# Side-chain swaps in a minibinder against a bacterial KaiB domain-containing protein

Target, the KaiB domain-containing protein: MFQLRLYVAGQTQRSRDAMRDLSALLEATMAGRYSLVIVDVLKEPEQAREYDVFATPTLVKSNPPPVRKVVGNFRDPERVLAGLGMRP

Starting binder, 93 residues: SKKLSKEDEKQIRRLFSLDELEEAFENPEKKEELKKIAKKYGLDSSVVDSLFDAYRKMRDDGFFEIVSDGEGSSFSGIFSKLFKAFRKKAENQ

Folding the sequences together gives this model.
């Protein structure tokens, strides 16, 4: 079970694209094997401190260890999964 | 060991949003808004230029980076350094 956290700053086109692309990738490759929490750092800035999130959008795999992070966009499933150390 | 207020952290976090940097990159009015935020926390407005330089590098690389520790010249390393500087200044006010 992978625990994932997506950090965004407000409701923007980049935020919507990140959520759309990430949802598609996770359902296609990790259905039933992940949890995803979306954090808007403008509303809940303290939640970003726990994993040292500075830029947005940022996707964090908080569990299992080690903690891994990718920044920017999630259009390429292979790069995202490789960056987080996740295998389908 | 004073923590940032919610409002201060929100303002600082806007500086580190790719969306805010993208909008400000070609818009002088929005760029001035970001420089005012830096000034509010006692930082030179050149910090905003550094964020734009990091944004430009990220854009040229396709807006994707795997975050690793200790990379001072990477997008994540530059952002981490600048964010910590903002946080430290804001906590001292």
């Amino acid at each position: 079970m992978f625990q994932l956290r997506l950090y965004v700053a407000g409701q923007t086109q980049r935020s919507r694209d990140a959520m759309r692309d990430l949802s598609a990738l996770l359902e296609a490759t990790m259905a039933g094997r992940y949890s995803l929490v979306i954090v808007d750092v403008l509303k809940e800035p303290e939640q970003a401190r726990e994993y040292d999130v500075f830029a947005t959008p940022t996707l964090v795999k908080s569990n299992p260890p080690p903690v891994r992070k990718v920044v920017g966009n999630f259009r390429d499933p292979e790069r995202v999964l490789a960056g987080l150390g996740m295998r389908p | 060991s004073k923590k940032l207020s919610k409002e201060d952290e929100k303002q600082i976090r806007r500086l580190f949003s790719l969306d805010e940097l993208e909008e400000a990159f070609e818009n002088p009015e929005k760029k001035e808004e970001l420089k005012k935020i830096a000034k509010k926390y006692g930082l030179d407005s050149s910090v905003v230029d550094s964020l734009f330089d990091a944004y430009r590098k990220m854009r040229d690389d396709g807006f994707f980076e795997i975050v690793s520790d200790g990379e001072g010249s990477s997008f994540s390393g530059i952002f981490s350094k600048l964010f910590k500087a903002f946080r430290k200044k804001a906590e001292n006010q």

The binder's first two helices lay against the target's V41, L42, P45, T56 and R14. A short binder strand paired with the target's K69–V71 strand, and the last binder helix covered target F54 and A55.

All structures and binding outcomes here were computed, not measured. Each round applied swaps to the parent, the best design up to that point.

## Round 1: K6→R

My guess from the predictions is that K6→R left binding about unchanged. In the binder's first helix, arginine kept lysine's hydrogen bond to the target's K43 backbone and its packing on P45. It added a salt bridge to target E46, to no evident benefit. The parent stayed.

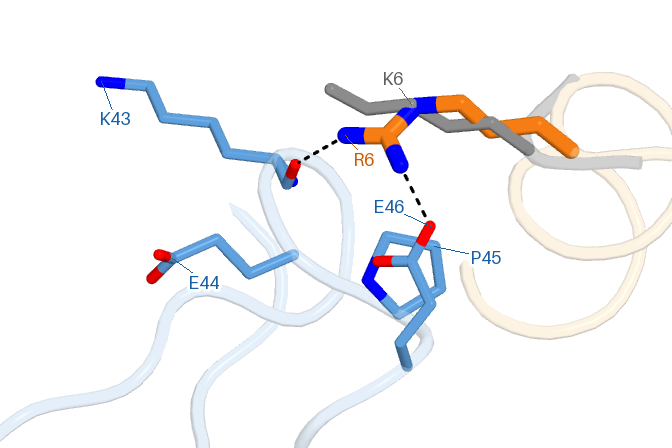
K6→R near target K43, P45 and E46, with the old side chain gray, the new one orange and target residues blue. The close-ups each come from a single predicted structure, whose polar contacts are dashed; the text follows the consensus of the predictions, so the two can differ.

## Round 2: E9→P, R87→F

All told, the E9→P, R87→F variant was predicted to bind far more weakly, and was dropped. It had no reliable placement on the target. Binder E9 had packed on target P45 and formed a salt bridge with R49, a residue also near binder R87. Proline removed that charge and may have distorted the first helix, though neither swap was tested alone.

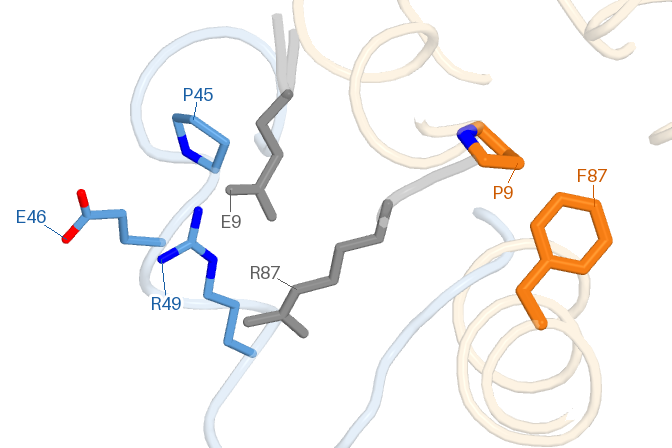
E9→P and R87→F laid onto the parent's pose, near target P45, E46 and R49.

## Round 3: R14→M, R87→Y

The binder bearing R14→M and R87→Y was predicted to engage the target more tightly, and became the parent. In the first helix, methionine packed against target L42, which arginine had only grazed. In the last helix, tyrosine removed a positive charge beside target R49. Better nonpolar contact, less repulsion or both could have helped.

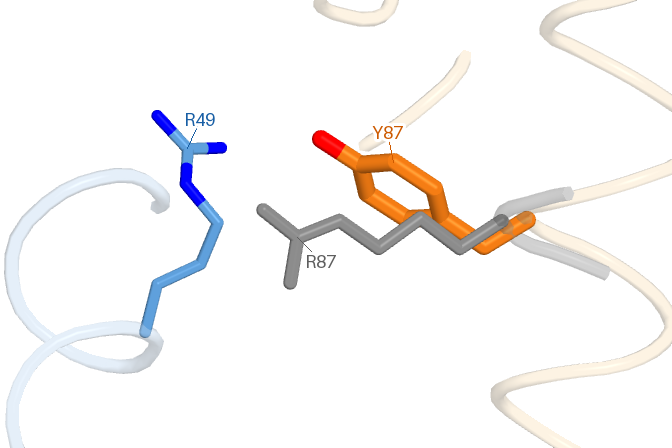
R87→Y beside target R49.

## Round 4: R13→F, F64→T

R13→F with F64→T probably impaired binding, going by the prediction, and neither was kept. Binder F13 packed on target V41, P45 and A48 but lacked arginine's hydrogen bond to the V53 backbone. On the binder strand, threonine exchanged phenylalanine's packing on target V70 and V80 for hydrogen bonds to the N73 and R79 backbones.

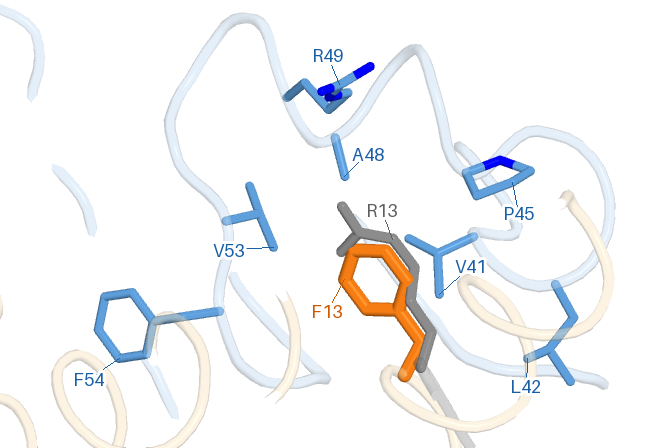
R13→F among target V41, P45, A48 and V53.

## Round 5: F16→K, S17→Y, L18→V, F64→L

My reading was that F16→K, S17→Y, L18→V and F64→L greatly weakened predicted binding. No credible complex emerged, and the parent stood. Binder F16 and L18, flanking S17, had made backbone hydrogen bonds with target T56. Rebuilding this turn while shrinking F64 may have disturbed two anchors at once.

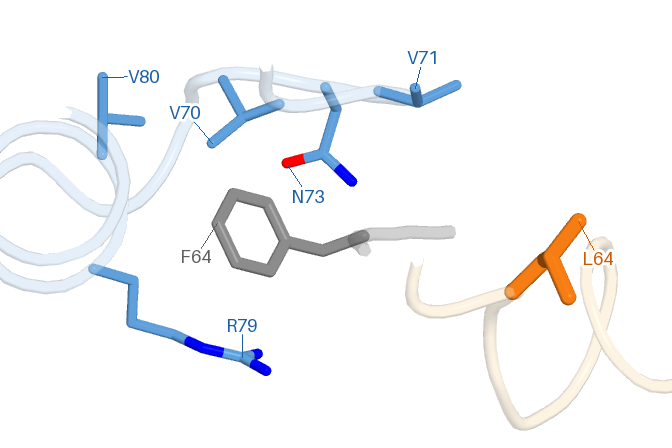
F64→L laid onto the parent's pose, near target V70, R79 and V80.

## Round 6: M58→F, D61→N, F63→G, E65→A

All told, the M58→F, D61→N, F63→G, E65→A variant bound more strongly in the model, and became the parent. Binder F58, in the fourth helix, packed on target V71 as methionine had. N61 gained a hydrogen bond from its backbone to target R79. G63 gave up packing on target R14, but G63 and A65 kept their backbone bonds to target N73 and V71, respectively. Those bonds evidently needed no large side chain, though no single swap could be credited with the gain.

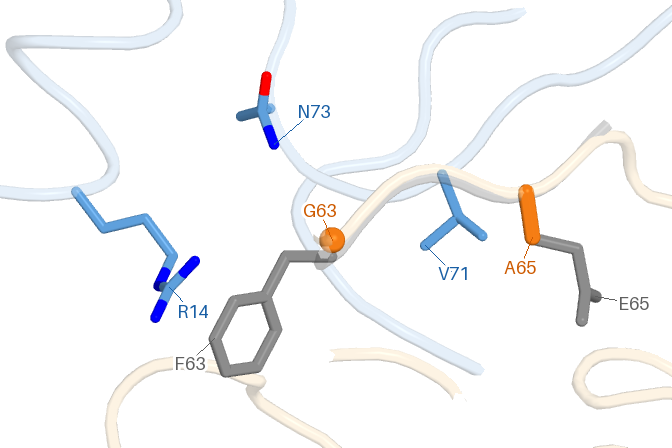
F63→G and E65→A near target R14, V71 and N73.

## Round 7: S17→E, N61→K, F64→I, I66→V

The binder bearing S17→E, N61→K, F64→I and I66→V was predicted to engage far less tightly than the parent, and was discarded. It docked differently: binder I64 met target G83 instead of V70, R79 and V80, and V66 moved to target R68. Binder K61 lost the bond to target R79, while E17 gained one to T56. The smaller strand side chains may have failed to hold the original seating.

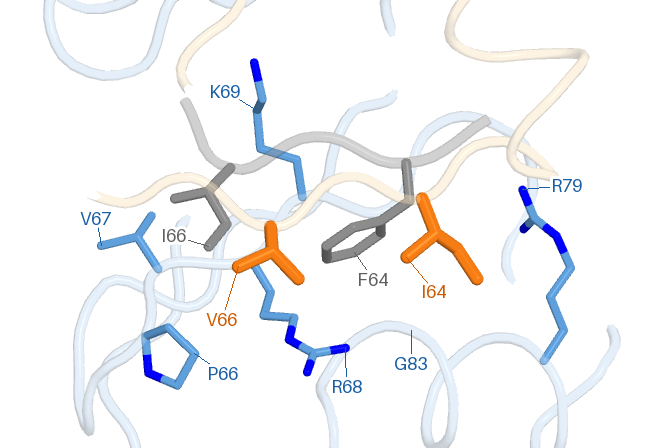
F64→I and I66→V near target R68, R79 and G83, with the old binder laid onto the new pose.

## Round 8: R13→W, L18→R, F58→Y, K84→E

R13→W, L18→R, F58→Y and K84→E probably impaired binding severely, as modelled, and were set aside. With no trustworthy pose, only the old contacts offered clues. Binder L18 had packed on target R14, T56 and P57, so arginine there could have met a like charge. The other swaps disturbed contacts with target V41, V53, V71 and F54.

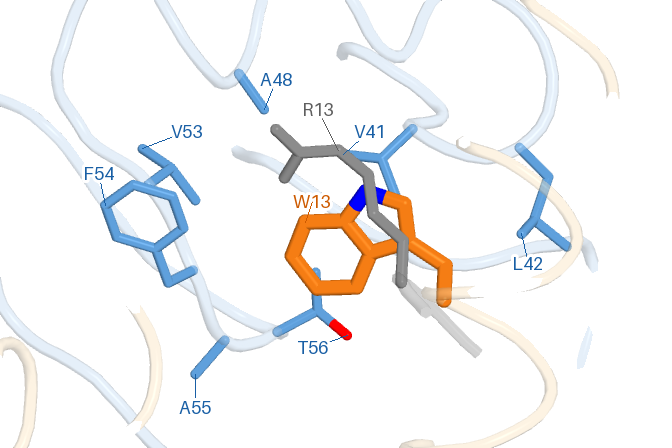
R13→W near target V41, A48 and V53.

## Round 9: F16→I, L18→M, F58→N, F64→A

My guess from the modelling is that F16→I, L18→M, F58→N and F64→A sharply weakened binding. The binder found no convincing position, and the parent remained. Besides altering the turn at target T56, these swaps stripped away the rings covering target V70, V71 and V80, plausibly costing much nonpolar packing.

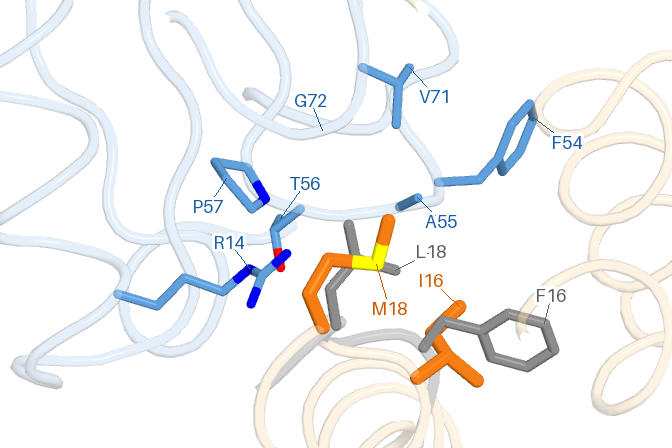
L18→M and F16→I near target R14, T56 and P57.

## Round 10: R13→Y, L18→M, F79→L, Y87→E

All told, the R13→Y, L18→M, F79→L, Y87→E variant had weaker predicted binding and was not kept. Binder Y13 retained the bond to the target's V53 backbone, but M18 stopped packing on target T56 and L79 only brushed A55. Binder E87 formed no salt bridge with nearby target R49. The cost could not be assigned to one swap.

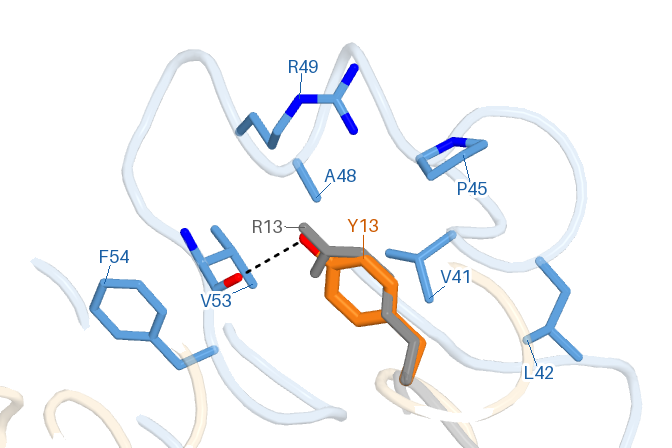
R13→Y among target V41, P45, A48 and V53.

## Round 11: F64→T

The binder bearing F64→T alone was predicted to engage less tightly than the parent, which stayed. Threonine hydrogen-bonded to target N73 and R79 but left V70 and V80, and binder V67 and F75 lost packing on the target strand. This suggested that polar bonds could not replace a large ring on this nonpolar patch.

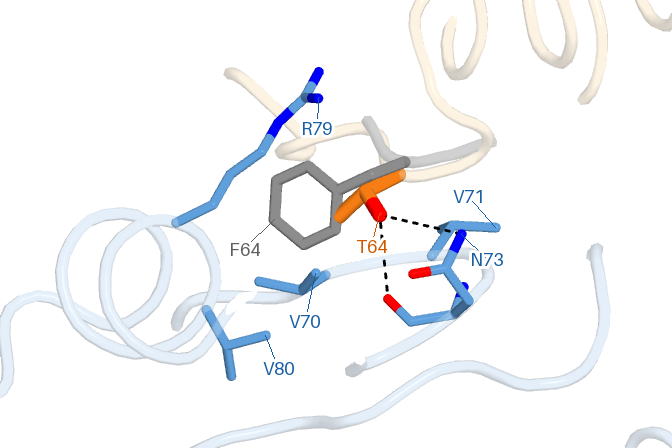
F64→T near target V70, N73, R79 and V80.

## Round 12: K6→R

K6→R probably made little difference to binding, by the prediction, and was not adopted. In this parent, binder K6 had no persistent target contact, and arginine merely skimmed target K43, P45 and E46. The position seemed peripheral.

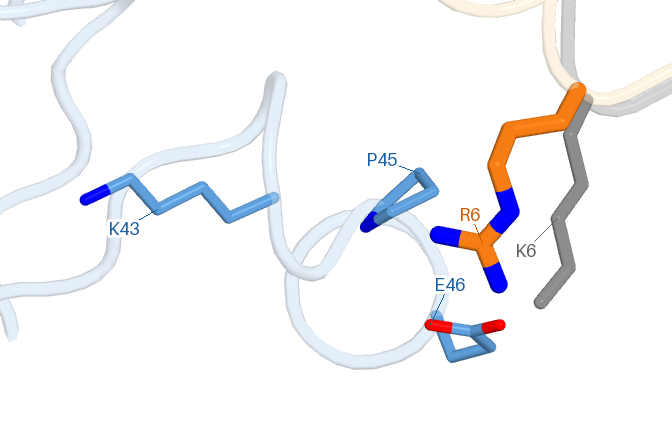
K6→R near target K43, P45 and E46.

## Round 13: R13→F, F64→T

My reading was that R13→F with F64→T weakened this parent's predicted binding, so both were dropped. As in round 4, the bond to target V53 and the packing on V70 and V80 disappeared, though several binder residues gained contact with target F54. Since F64→T was unfavorable alone, the effect of R13→F stayed uncertain.

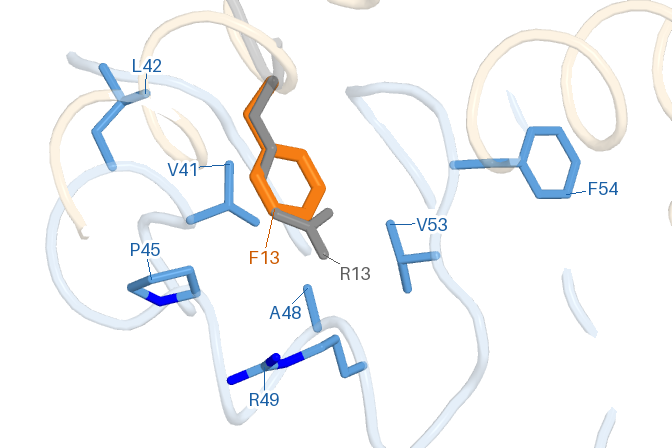
R13→F near target V41, P45, A48 and V53.

## Round 14: G63→H, F64→E, A65→V, K84→V

All told, the G63→H, F64→E, A65→V, K84→V variant was computed to bind far more weakly, and was discarded. No dependable pose resulted. Glutamate on the binder strand would have pressed a charge against target V70 and V80, a likely liability. The accompanying swaps may also have upset the backbone pairing with target V71 and N73, or the packing on F54.

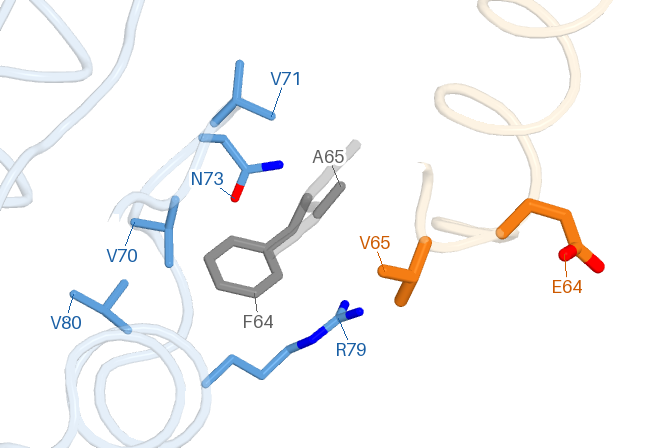
F64→E and A65→V laid onto the parent's pose, near target V70, V71, N73 and V80.

## Round 15: E9→I, D19→A, E22→H, F75→Y

The binder bearing E9→I, D19→A, E22→H and F75→Y was expected to engage far less tightly, and the parent stood. Its placement was unresolved. Binder E9 and D19 had formed salt bridges with target R49 and R14, respectively, and D19 had hydrogen-bonded to T12. Losing these acids was a plausible cause, though the hydroxyl added to binder F75, near target V71, could have contributed.

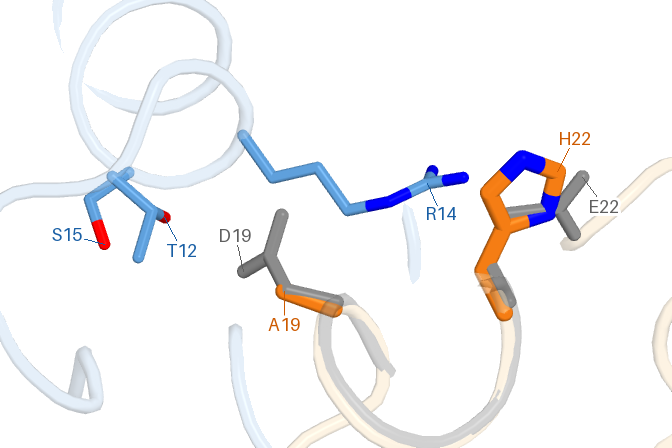
D19→A and E22→H near target T12, R14 and S15.

## Round 16: R13→D, Y55→R

R13→D with Y55→R probably impaired binding greatly, according to the model, and neither was kept. No reliable complex formed. Aspartate was likely too short to reproduce binder R13's reach to target V41 and V53. In the fourth helix, binder Y55 had hydrogen-bonded to target R14, which an arginine could repel.

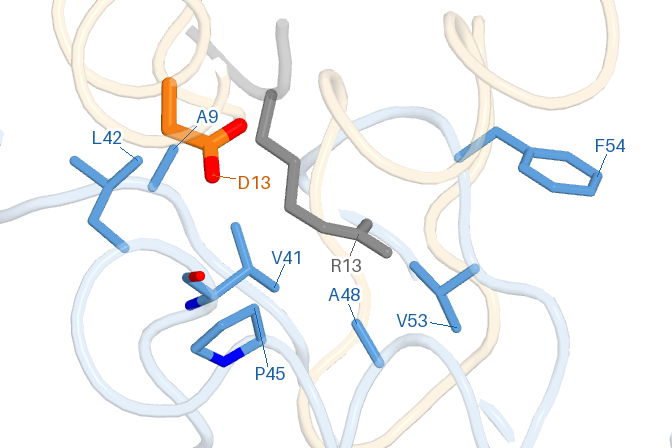
R13→D laid onto the parent's pose, near target V41, A48 and V53.

## Round 17: F79→I

My guess from the predictions is that F79→I strengthened binding, and the variant became the parent. In the binder's last helix, phenylalanine had packed on target A55, whereas isoleucine only lightly touched F54 and A55. The contacts did not explain the gain, and leucine had made similar ones in round 10's set of swaps.

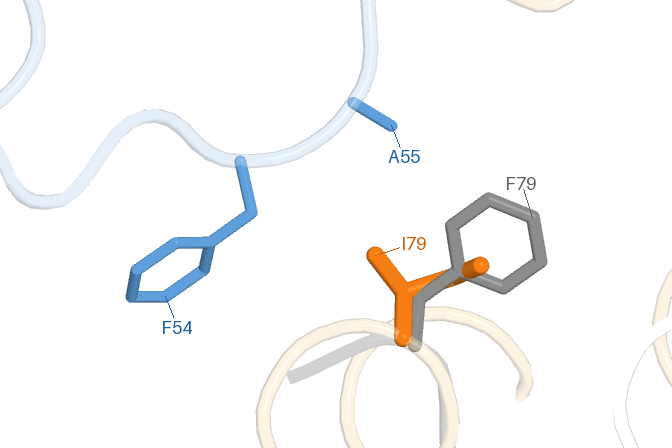
F79→I beside target F54 and A55.

## Round 18: F64→T

All told, the F64→T variant of this parent was predicted to bind more weakly, and was dropped. Threonine again hydrogen-bonded to target N73 and R79, but the ring's packing on V70, R79 and V80 was gone. Binder F58's new contact with target G72 apparently did not compensate.

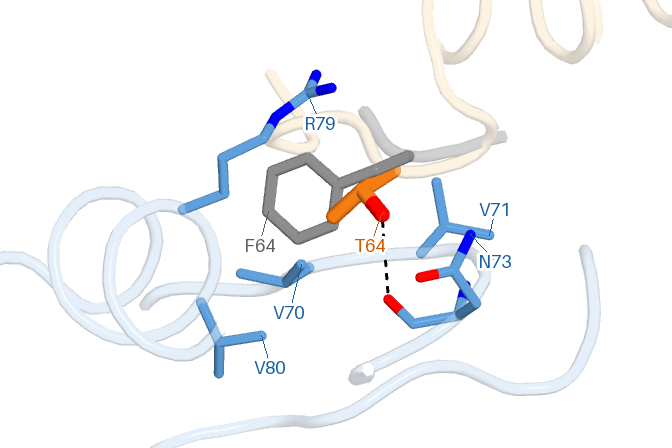
F64→T near target V70, N73, R79 and V80.

## The resulting design

The best design came from round 17 and carried R14→M, M58→F, D61→N, F63→G, E65→A, F79→I and R87→Y. It was predicted to bind far better than the start, with a confidently modelled interface.

Final binder: SKKLSKEDEKQIRMLFSLDELEEAFENPEKKEELKKIAKKYGLDSSVVDSLFDAYRKFRDNGGFAIVSDGEGSSFSGIISKLFKAFYKKAENQ

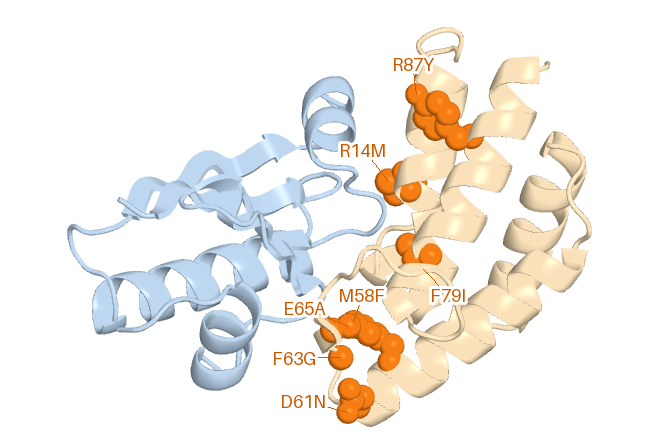
The final complex, with the target pale blue, the binder pale orange and side chains that differ from the start as orange spheres.

## What the target wants

The predictions most clearly favored phenylalanine at binder position 64, covering target V70, R79 and V80. Threonine alone lowered predicted binding despite its extra hydrogen bonds. Nearby, the best design paired its backbone with target K69, V71 and N73, accepted small residues at 63 and 65, and packed F58, V67 and F75 on target V71. Isoleucine was favored over phenylalanine at binder 79, for unclear reasons.

Evidence elsewhere came mostly from combined swaps. It favored acidic binder residues at 9 and 19, facing target R49 and R14, and a long arginine at 13, reaching the target's V53 backbone. It also favored nonpolar binder M14 against target L42 and an intact F16–L18 turn on target T56. Lysine and arginine served about equally at binder 6.

The predictions argued against small or polar side chains at binder 64 and, more tentatively, against proline in the first helix and positive charges facing the target's R14 or R49.